# Tuning a minibinder against a RelE/ParE family toxin

The starting design is a 78-residue minibinder that lays a helix and a strand against its target, a RelE/ParE family toxin from a type II toxin-antitoxin system of Betaproteobacteria.

Target sequence: MNNLWRVQLTDRAEVDLISIKIWTTEKFGASQAAKYLEVITSALEDLMTGPEPIGSKSREEIGPNIRSLHVQRRGNKGRHLLVFKEARNQTIEVLRLLHDSMDLTRHSLESKIDQK

Starting binder sequence: QEPYYYYGPFLQLILDNPERSGDEPLRVALEYSNEEYLKKAIEELEKRGWKKVKETKEYVVYESPNGKYEVELWYRNQ

Folding the sequences together gives this model.
Amino acid sequence: MNNLWRVQLTDRAEVDLISIKIWTTEKFGASQAAKYLEVITSALEDLMTGPEPIGSKSREEIGPNIRSLHVQRRGNKGRHLLVFKEARNQTIEVLRLLHDSMDLTRHSLESKIDQK
Amino acid sequence: QEPYYYYGPFLQLILDNPERSGDEPLRVALEYSNEEYLKKAIEELEKRGWKKVKETKEYVVYESPNGKYEVELWYRNQ
């Protein structure tokens, strides 16, 4: 039985991801950027367990059914949040990857989900 | 002039960084609104040794050579 969820990044989340890769490469070099990409993809893997992975938080201030999951795992360092929602067809839609120092409502206003 | 942009930045990152520590392949859905870009994405996957493991009228699935990724490629004409 295949009960795993798919992960899909929005266009904006893809831009966020490449920006993180570019910045990390410039700051710390390609080897460290690749290691950090593994931290991020490990967090994306947690989304395959369903829309409420362990450690995720509700983010009603951003919109209905929006949740976040911090990419930091035991033993790893990370400073980003995955901002995501449940989508149709057993898919988790990642809306943004934001630095954890950011004001989530300010940085997601142009992508607020509860707008028609 | 823009080979990365034919198949998008997330697929490019996966192709350039195929390793992961996870036990399960990461299952990713990718949507294309341009049929030519979808065709280029498929060509690049096959060139890099990815294998088609499923095909329906709506999407195709490729598995990476190391088994760490499964990507679903969807065409959405909008």

The binder's first strand pairs with a target strand, with Arg27 and Ala29 forming backbone hydrogen bonds to the target's Val7. Next to them, binder Leu26 rests against a target helix. On the binder's first helix, Pro9, Phe10 and Leu13 cover a largely hydrophobic patch that includes the target's Leu9, Leu17, Ile18 and Leu37. Salt bridges join binder Arg20 to target Glu45, and binder Glu72 to target Arg6.

All structures and binding changes here are computational predictions, not experimental observations.

## Leu26Met

With Leu26Met, on the binder's first strand, predicted affinity rises over the starting design. Leucine contacts the target's Thr41, Leu44, Glu45 and Met48. Methionine gives up Thr41, keeps the others and reaches Val7, so its longer, flexible chain may fit better between the target's helix and strand.

Elsewhere, binder Arg20, Glu24 and Arg27 gain packing against target Glu45, Leu4 and Arg6 respectively, while binder Phe10 loses its packing against target Glu14. This variant becomes the running best.

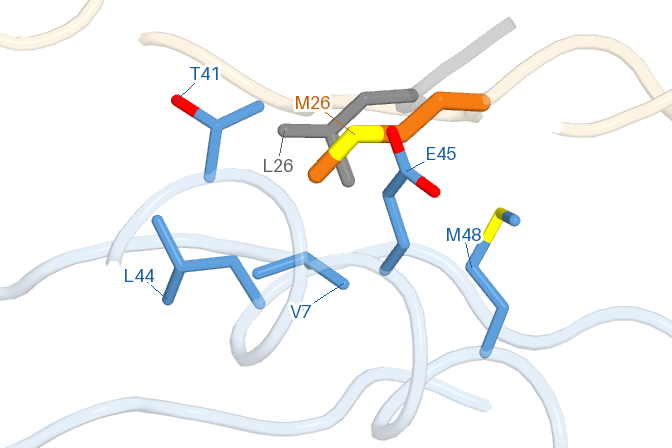
Leu26Met, with the old side chain in gray, the new one in orange, and target Val7, Thr41, Leu44, Glu45 and Met48 in blue. Each close-up shows one of several predicted models, with close polar atoms joined by dashes; a bond that most other predictions lack is treated as absent in the text.

## Val28Arg + Ala29Leu

The Val28Arg + Ala29Leu variant is predicted to bind far worse than the running best. Before the change, binder Val28 only grazes target Val7, while Ala29 hydrogen-bonds to that residue's backbone and contacts target Gln8. Afterward, the binder cannot be placed reliably. Larger side chains may disrupt the strand pairing, though either mutation could be responsible.

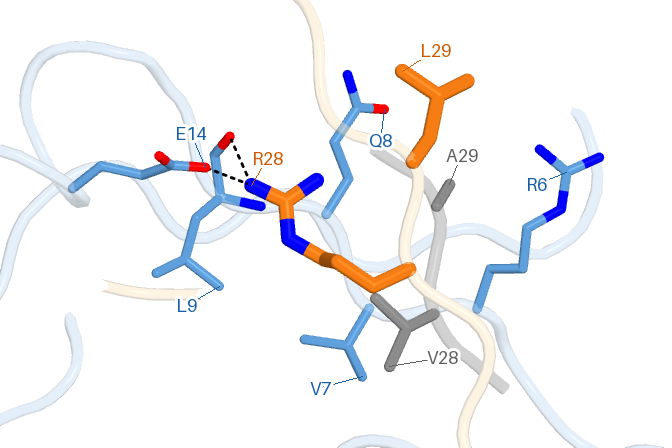
Val28Arg + Ala29Leu beside target Arg6, Val7, Gln8, Leu9 and Glu14.

## Pro9His

Pro9His, in the binder's first helix, lowers predicted affinity. Proline sits against the target's Glu14 and Ile18. Histidine keeps Ile18 but trades the Glu14 packing for a backbone hydrogen bond. Replacing proline frees a backbone NH to donate such a bond, but the larger, polar ring may fit this spot poorly.

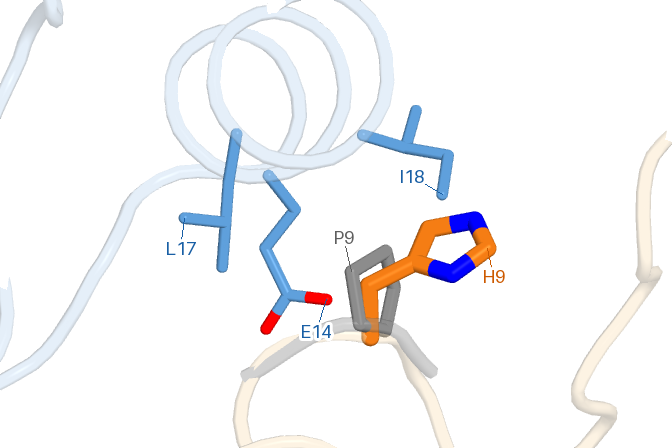
Pro9His with target Glu14, Leu17 and Ile18.

## Asp16Ile

Predicted affinity falls sharply with Asp16Ile, further along the same helix. Aspartate makes only light contact with target Lys21. Isoleucine has no consistent partner, and the binder shifts position. A negative charge near that lysine may matter more than the light contact suggests.

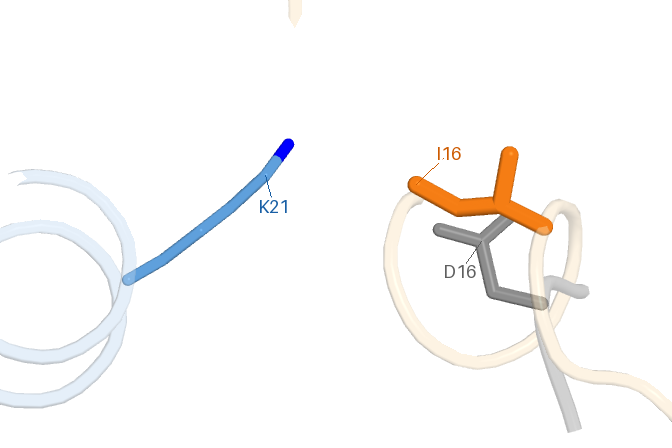
Asp16Ile near target Lys21.

## Arg20Tyr + Tyr69Arg

Arg20Tyr + Tyr69Arg gives a much lower predicted affinity. In the running best, Arg20 reaches from a binder loop to form a salt bridge with target Glu45, and Tyr69, on the binder's fourth strand, brushes target Thr41. The variant has no dependable bound arrangement. Losing the charge pair is a plausible cause, but the two mutations are not separated.

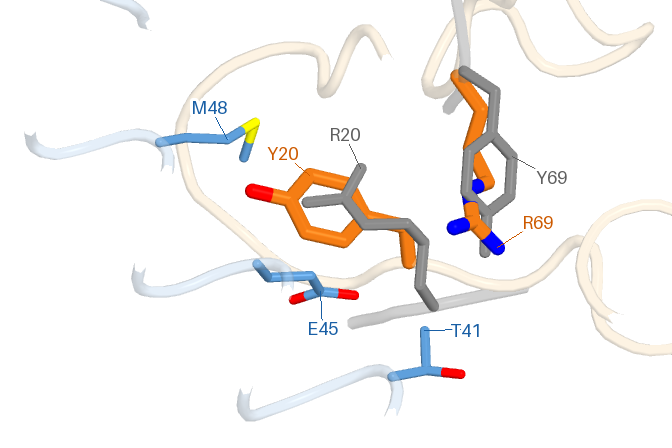
Arg20Tyr + Tyr69Arg laid onto the earlier design's pose, with target Thr41, Glu45 and Met48.

## Tyr4Glu + Met26Tyr

Combining Tyr4Glu + Met26Tyr makes predicted affinity fall steeply. The binder's loop residue Tyr4 had rested on target Ile18, and Met26 had nestled among target Val7, Leu44, Glu45 and Met48. No trustworthy placement emerges for the variant. Glutamate is a poor partner for isoleucine, and a rigid ring may not fit where methionine does, so either change could contribute.

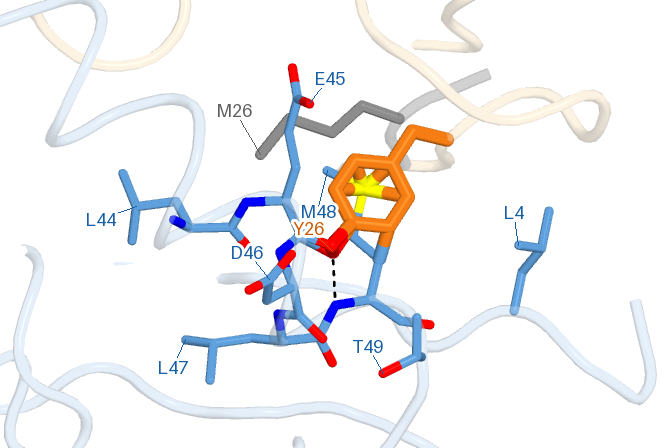
Met26Tyr among target residues including Leu4, Leu44, Glu45 and Met48.

## Phe10Leu + Met26Leu

With Phe10Leu + Met26Leu, the binder is predicted to bind worse. Its helix position 10 keeps target Leu9 and the backbone hydrogen bond to Glu14, but now leans on Glu14 instead of Leu44. Position 26, back to leucine, exchanges target Val7 for Thr41. Binder Arg20 and Glu24 also lose their packing against target Glu45 and Leu4, undoing several gains that came with methionine.

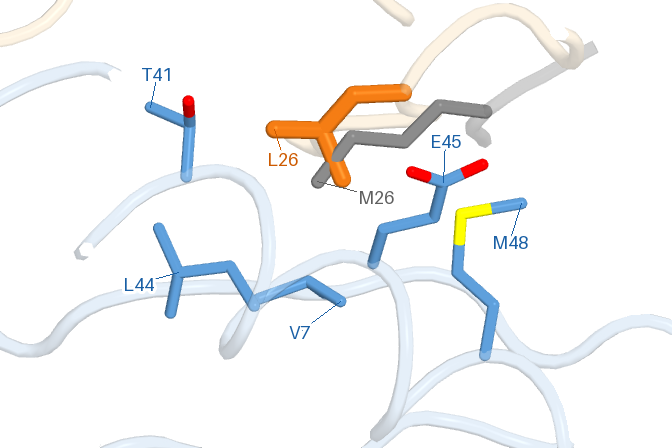
Met26Leu with target Val7, Thr41, Leu44, Glu45 and Met48.

## Phe10Leu

Predicted affinity is also lower for Phe10Leu alone, with binder Met26 retained. Leucine preserves the contact with target Leu9 and the backbone bond to Glu14, but touches Leu17 in place of Leu44. The larger phenyl ring probably spans this hydrophobic surface better.

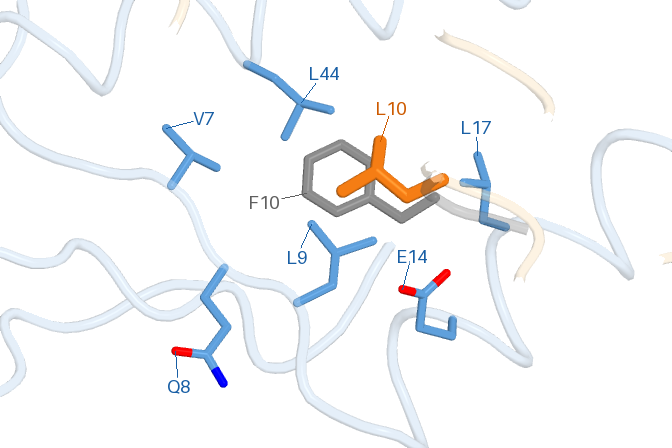
Phe10Leu amid target residues including Leu9, Glu14, Leu17 and Leu44.

## Phe10Tyr + Glu72Tyr

Phe10Tyr + Glu72Tyr is predicted to bind far worse. Its position on the target is too uncertain to read new contacts. One mutation adds a hydroxyl to a ring that lay against target Leu9 and Leu44, and the other removes the fourth-strand charge that paired with target Arg6. Both could be costly, and their shares are unknown.

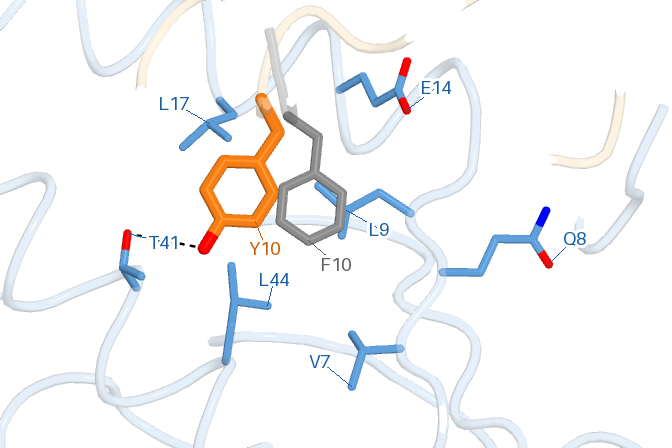
Phe10Tyr with target residues including Leu9, Leu17, Thr41 and Leu44.

## Asn17Asp + Arg20Tyr

The loop mutations Asn17Asp + Arg20Tyr bring a large fall in predicted affinity. Binder Asn17 had skimmed target Leu37, Glu38 and Thr41, while Arg20 had paired with target Glu45. The variant finds no convincing fit. Adding a negative charge and removing a positive one probably suits this acidic surface badly. Both variants containing Arg20Tyr fare poorly, although neither isolates it.

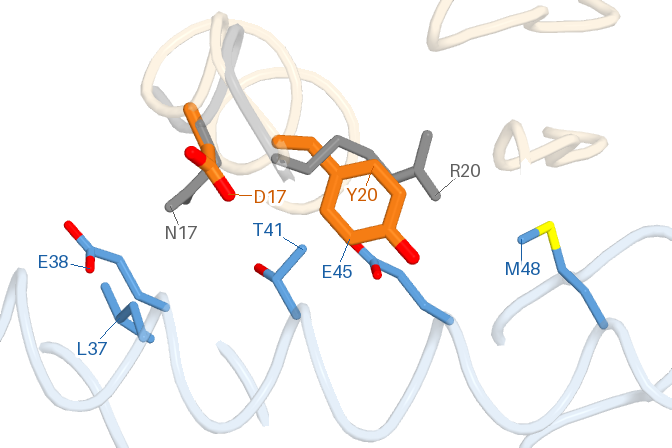
Asn17Asp + Arg20Tyr laid onto the earlier design's pose, with target Leu37, Glu38, Thr41, Glu45 and Met48.

## Pro9Ala

Pro9Ala leaves predicted affinity about the same. Like histidine, alanine keeps target Ile18 and swaps packing against Glu14 for a backbone hydrogen bond. It also contacts target Leu17. Since both replacements make that bond, their different outcomes suggest that a small, nonpolar side chain is what matters. The running best keeps proline.

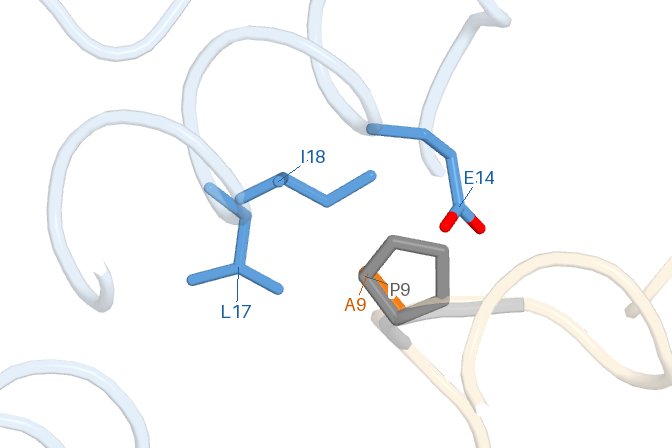
Pro9Ala beside target Glu14, Leu17 and Ile18.

## Ala29Val

Ala29Val, on the binder's first strand, is predicted to bind better. Valine retains the backbone bond to target Val7 and the contact with Gln8, and adds packing against Arg6. Binder Glu72 loses its own packing there but keeps the salt bridge.

Valine's branched side chain favors strands, so it may steady the pairing while covering more of the target. The mutation joins Leu26Met in the running best.

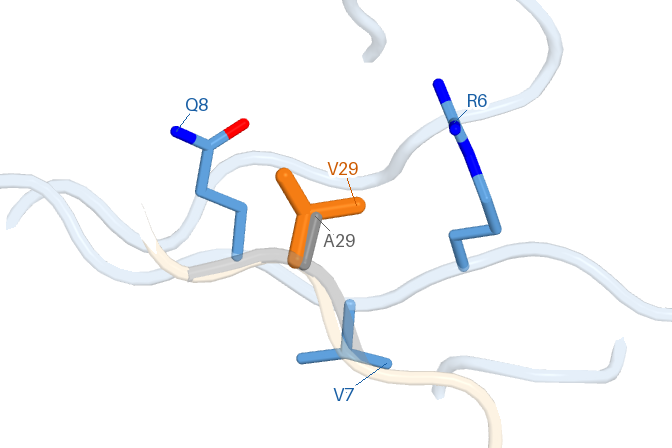
Ala29Val with target Arg6, Val7 and Gln8.

## Glu24Leu

Predicted affinity is essentially unchanged by Glu24Leu, in a binder loop. Both side chains contact target Leu4, so a more hydrophobic partner appears to add little here. The mutation is not kept.

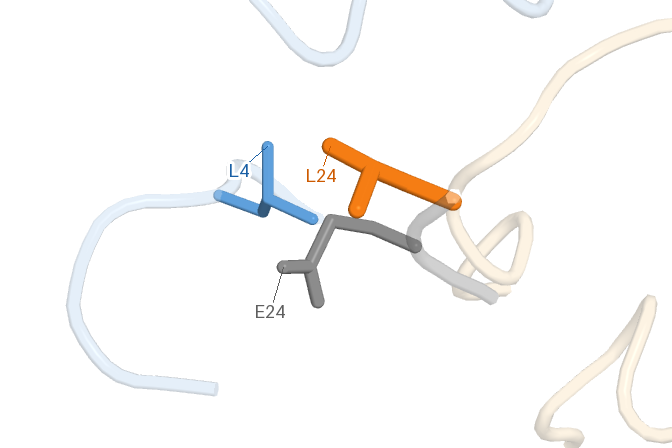
Glu24Leu next to target Leu4.

## Gly22Pro + Val28Ala

The Gly22Pro + Val28Ala variant is predicted to bind about as well as the running best. In the binder's loop, proline meets target Glu45 where glycine had no lasting contact. At strand position 28, alanine only grazes target Val7, as valine did.

Binder Arg20 gains contact with target Ser42 and Glu38, including a salt bridge to the latter, but loses packing against Glu45. Binder Asn17 loses its packing against Glu38. These changes may cancel out, and the variant is set aside.

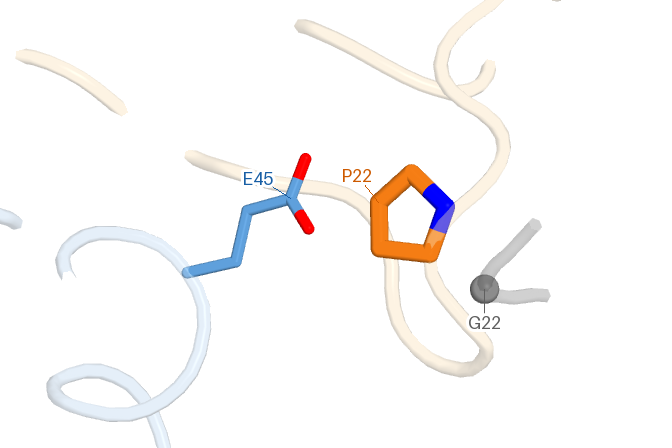
Gly22Pro with target Glu45.

## Val28Leu + Glu72Gln

Predicted affinity falls with Val28Leu + Glu72Gln. Binder position 28 still hardly reaches target Val7, while neutral Gln72 has only a faint contact with target Arg6 in place of the salt bridge. Binder Met26 also loses target Val7, although binder Glu31 gains a hydrogen bond to target Gln8. The missing charge pair is a likely contributor, but Val28Leu may share the cost.

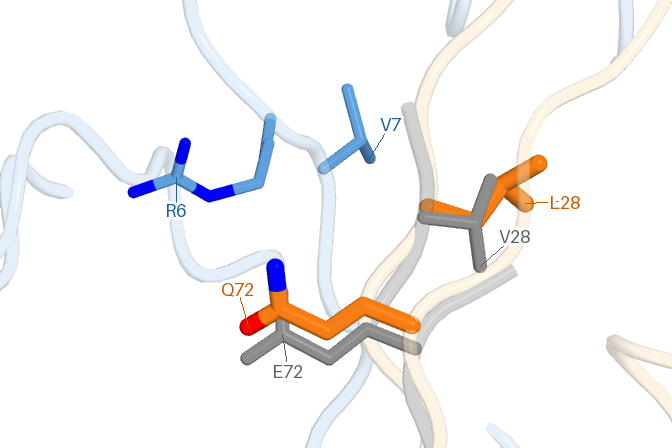
Val28Leu + Glu72Gln near target Arg6 and Val7.

## Tyr32Phe

With Tyr32Phe, on the first strand, predicted affinity holds about level. Neither ring engages the target consistently, which fits the hydroxyl being dispensable. Binder Glu31 gains a hydrogen bond to target Gln8 and binder Glu72 regains packing against target Arg6, while binder Asn17 loses target Glu38. Tyrosine stays.

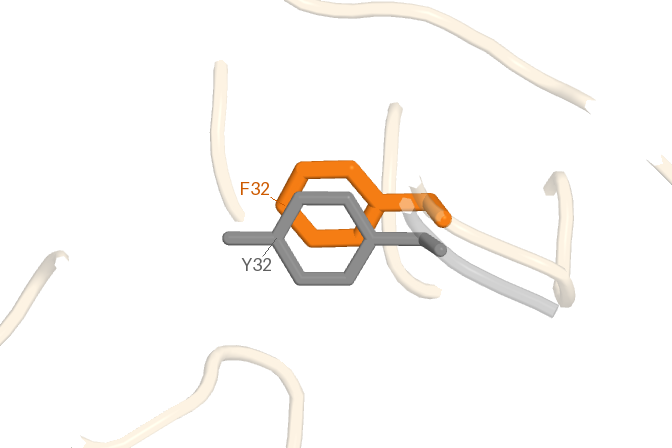
Tyr32Phe, with no target residue close enough to be drawn.

## Gly22Pro + Glu70Tyr

Predicted affinity is higher with Gly22Pro + Glu70Tyr. Binder Pro22 again adds a contact with target Glu45, while position 70, on the fourth strand, has no stable target contact before or after. Binder Tyr69 and Glu31 gain hydrogen bonds to target Glu45 and Gln8 respectively, and binder Arg20 moves its packing from Glu45 to target Thr41. Binder Phe10 and Asn17 lose packing against target Val7 and Glu38.

Proline may stiffen the loop, and tyrosine may help position neighboring Tyr69. However, Gly22Pro gave no net gain alongside Val28Ala, and neither mutation is tested alone, so the credit belongs to the pair. Both enter the running best.

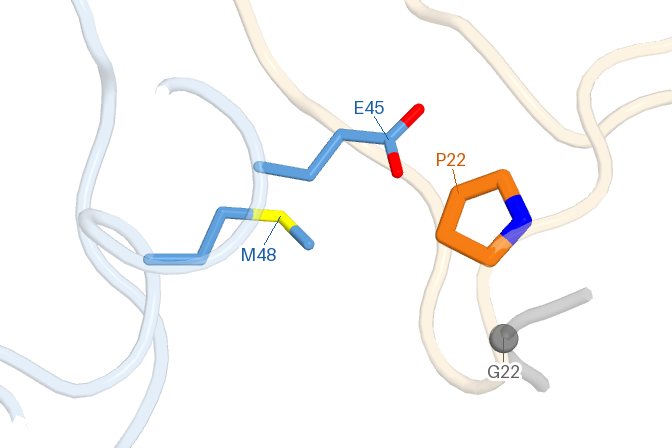
Gly22Pro beside target Glu45 and Met48.

## Gly22Pro + Leu26Met + Ala29Val + Glu70Tyr

The best design overall carries these four mutations. It is predicted to bind far better than the starting design, and its interface is modelled with confidence.

Final binder sequence: QEPYYYYGPFLQLILDNPERSPDEPMRVVLEYSNEEYLKKAIEELEKRGWKKVKETKEYVVYESPNGKYYVELWYRNQ

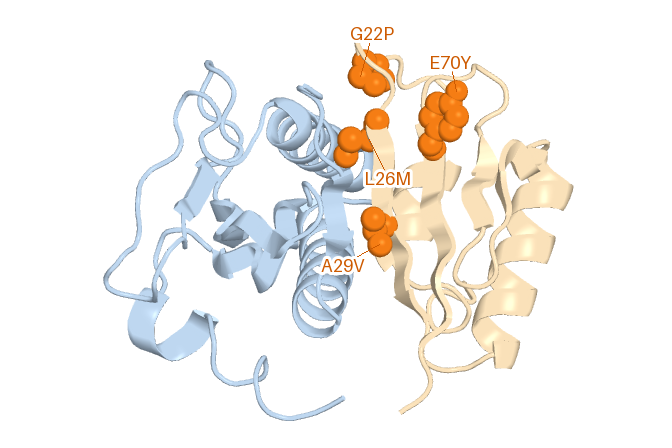
The whole final complex, with the target in pale blue, the binder in pale orange and the side chains that differ from the start as orange spheres.

## What this target wants from a binder

The predictions favor a binder strand paired with target Val7 through the backbones of positions 27 and 29. On that strand, valine is preferred to alanine at 29, and flexible methionine to leucine at 26. On the binder's helix, they favor compact proline or alanine at 9 and phenylalanine at 10. Binder Leu13, never varied, covers target Leu17 and Leu37.

Around this core, the modelled interface pairs binder Asp16, Arg20 and Glu72 with the opposite charges of target Lys21, Glu45 and Arg6. Target Glu45 also meets binder Pro22 and Tyr69, and binder Glu31 hydrogen-bonds to target Gln8. Binder positions 24 and 32 tolerate the substitutions tried.

The predictions argue against histidine at 9, leucine at 10 and isoleucine at 16. They also caution against removing the charges at 20 and 72, or crowding positions 26, 28 and 29 with bulky side chains, although that evidence comes only from paired mutations.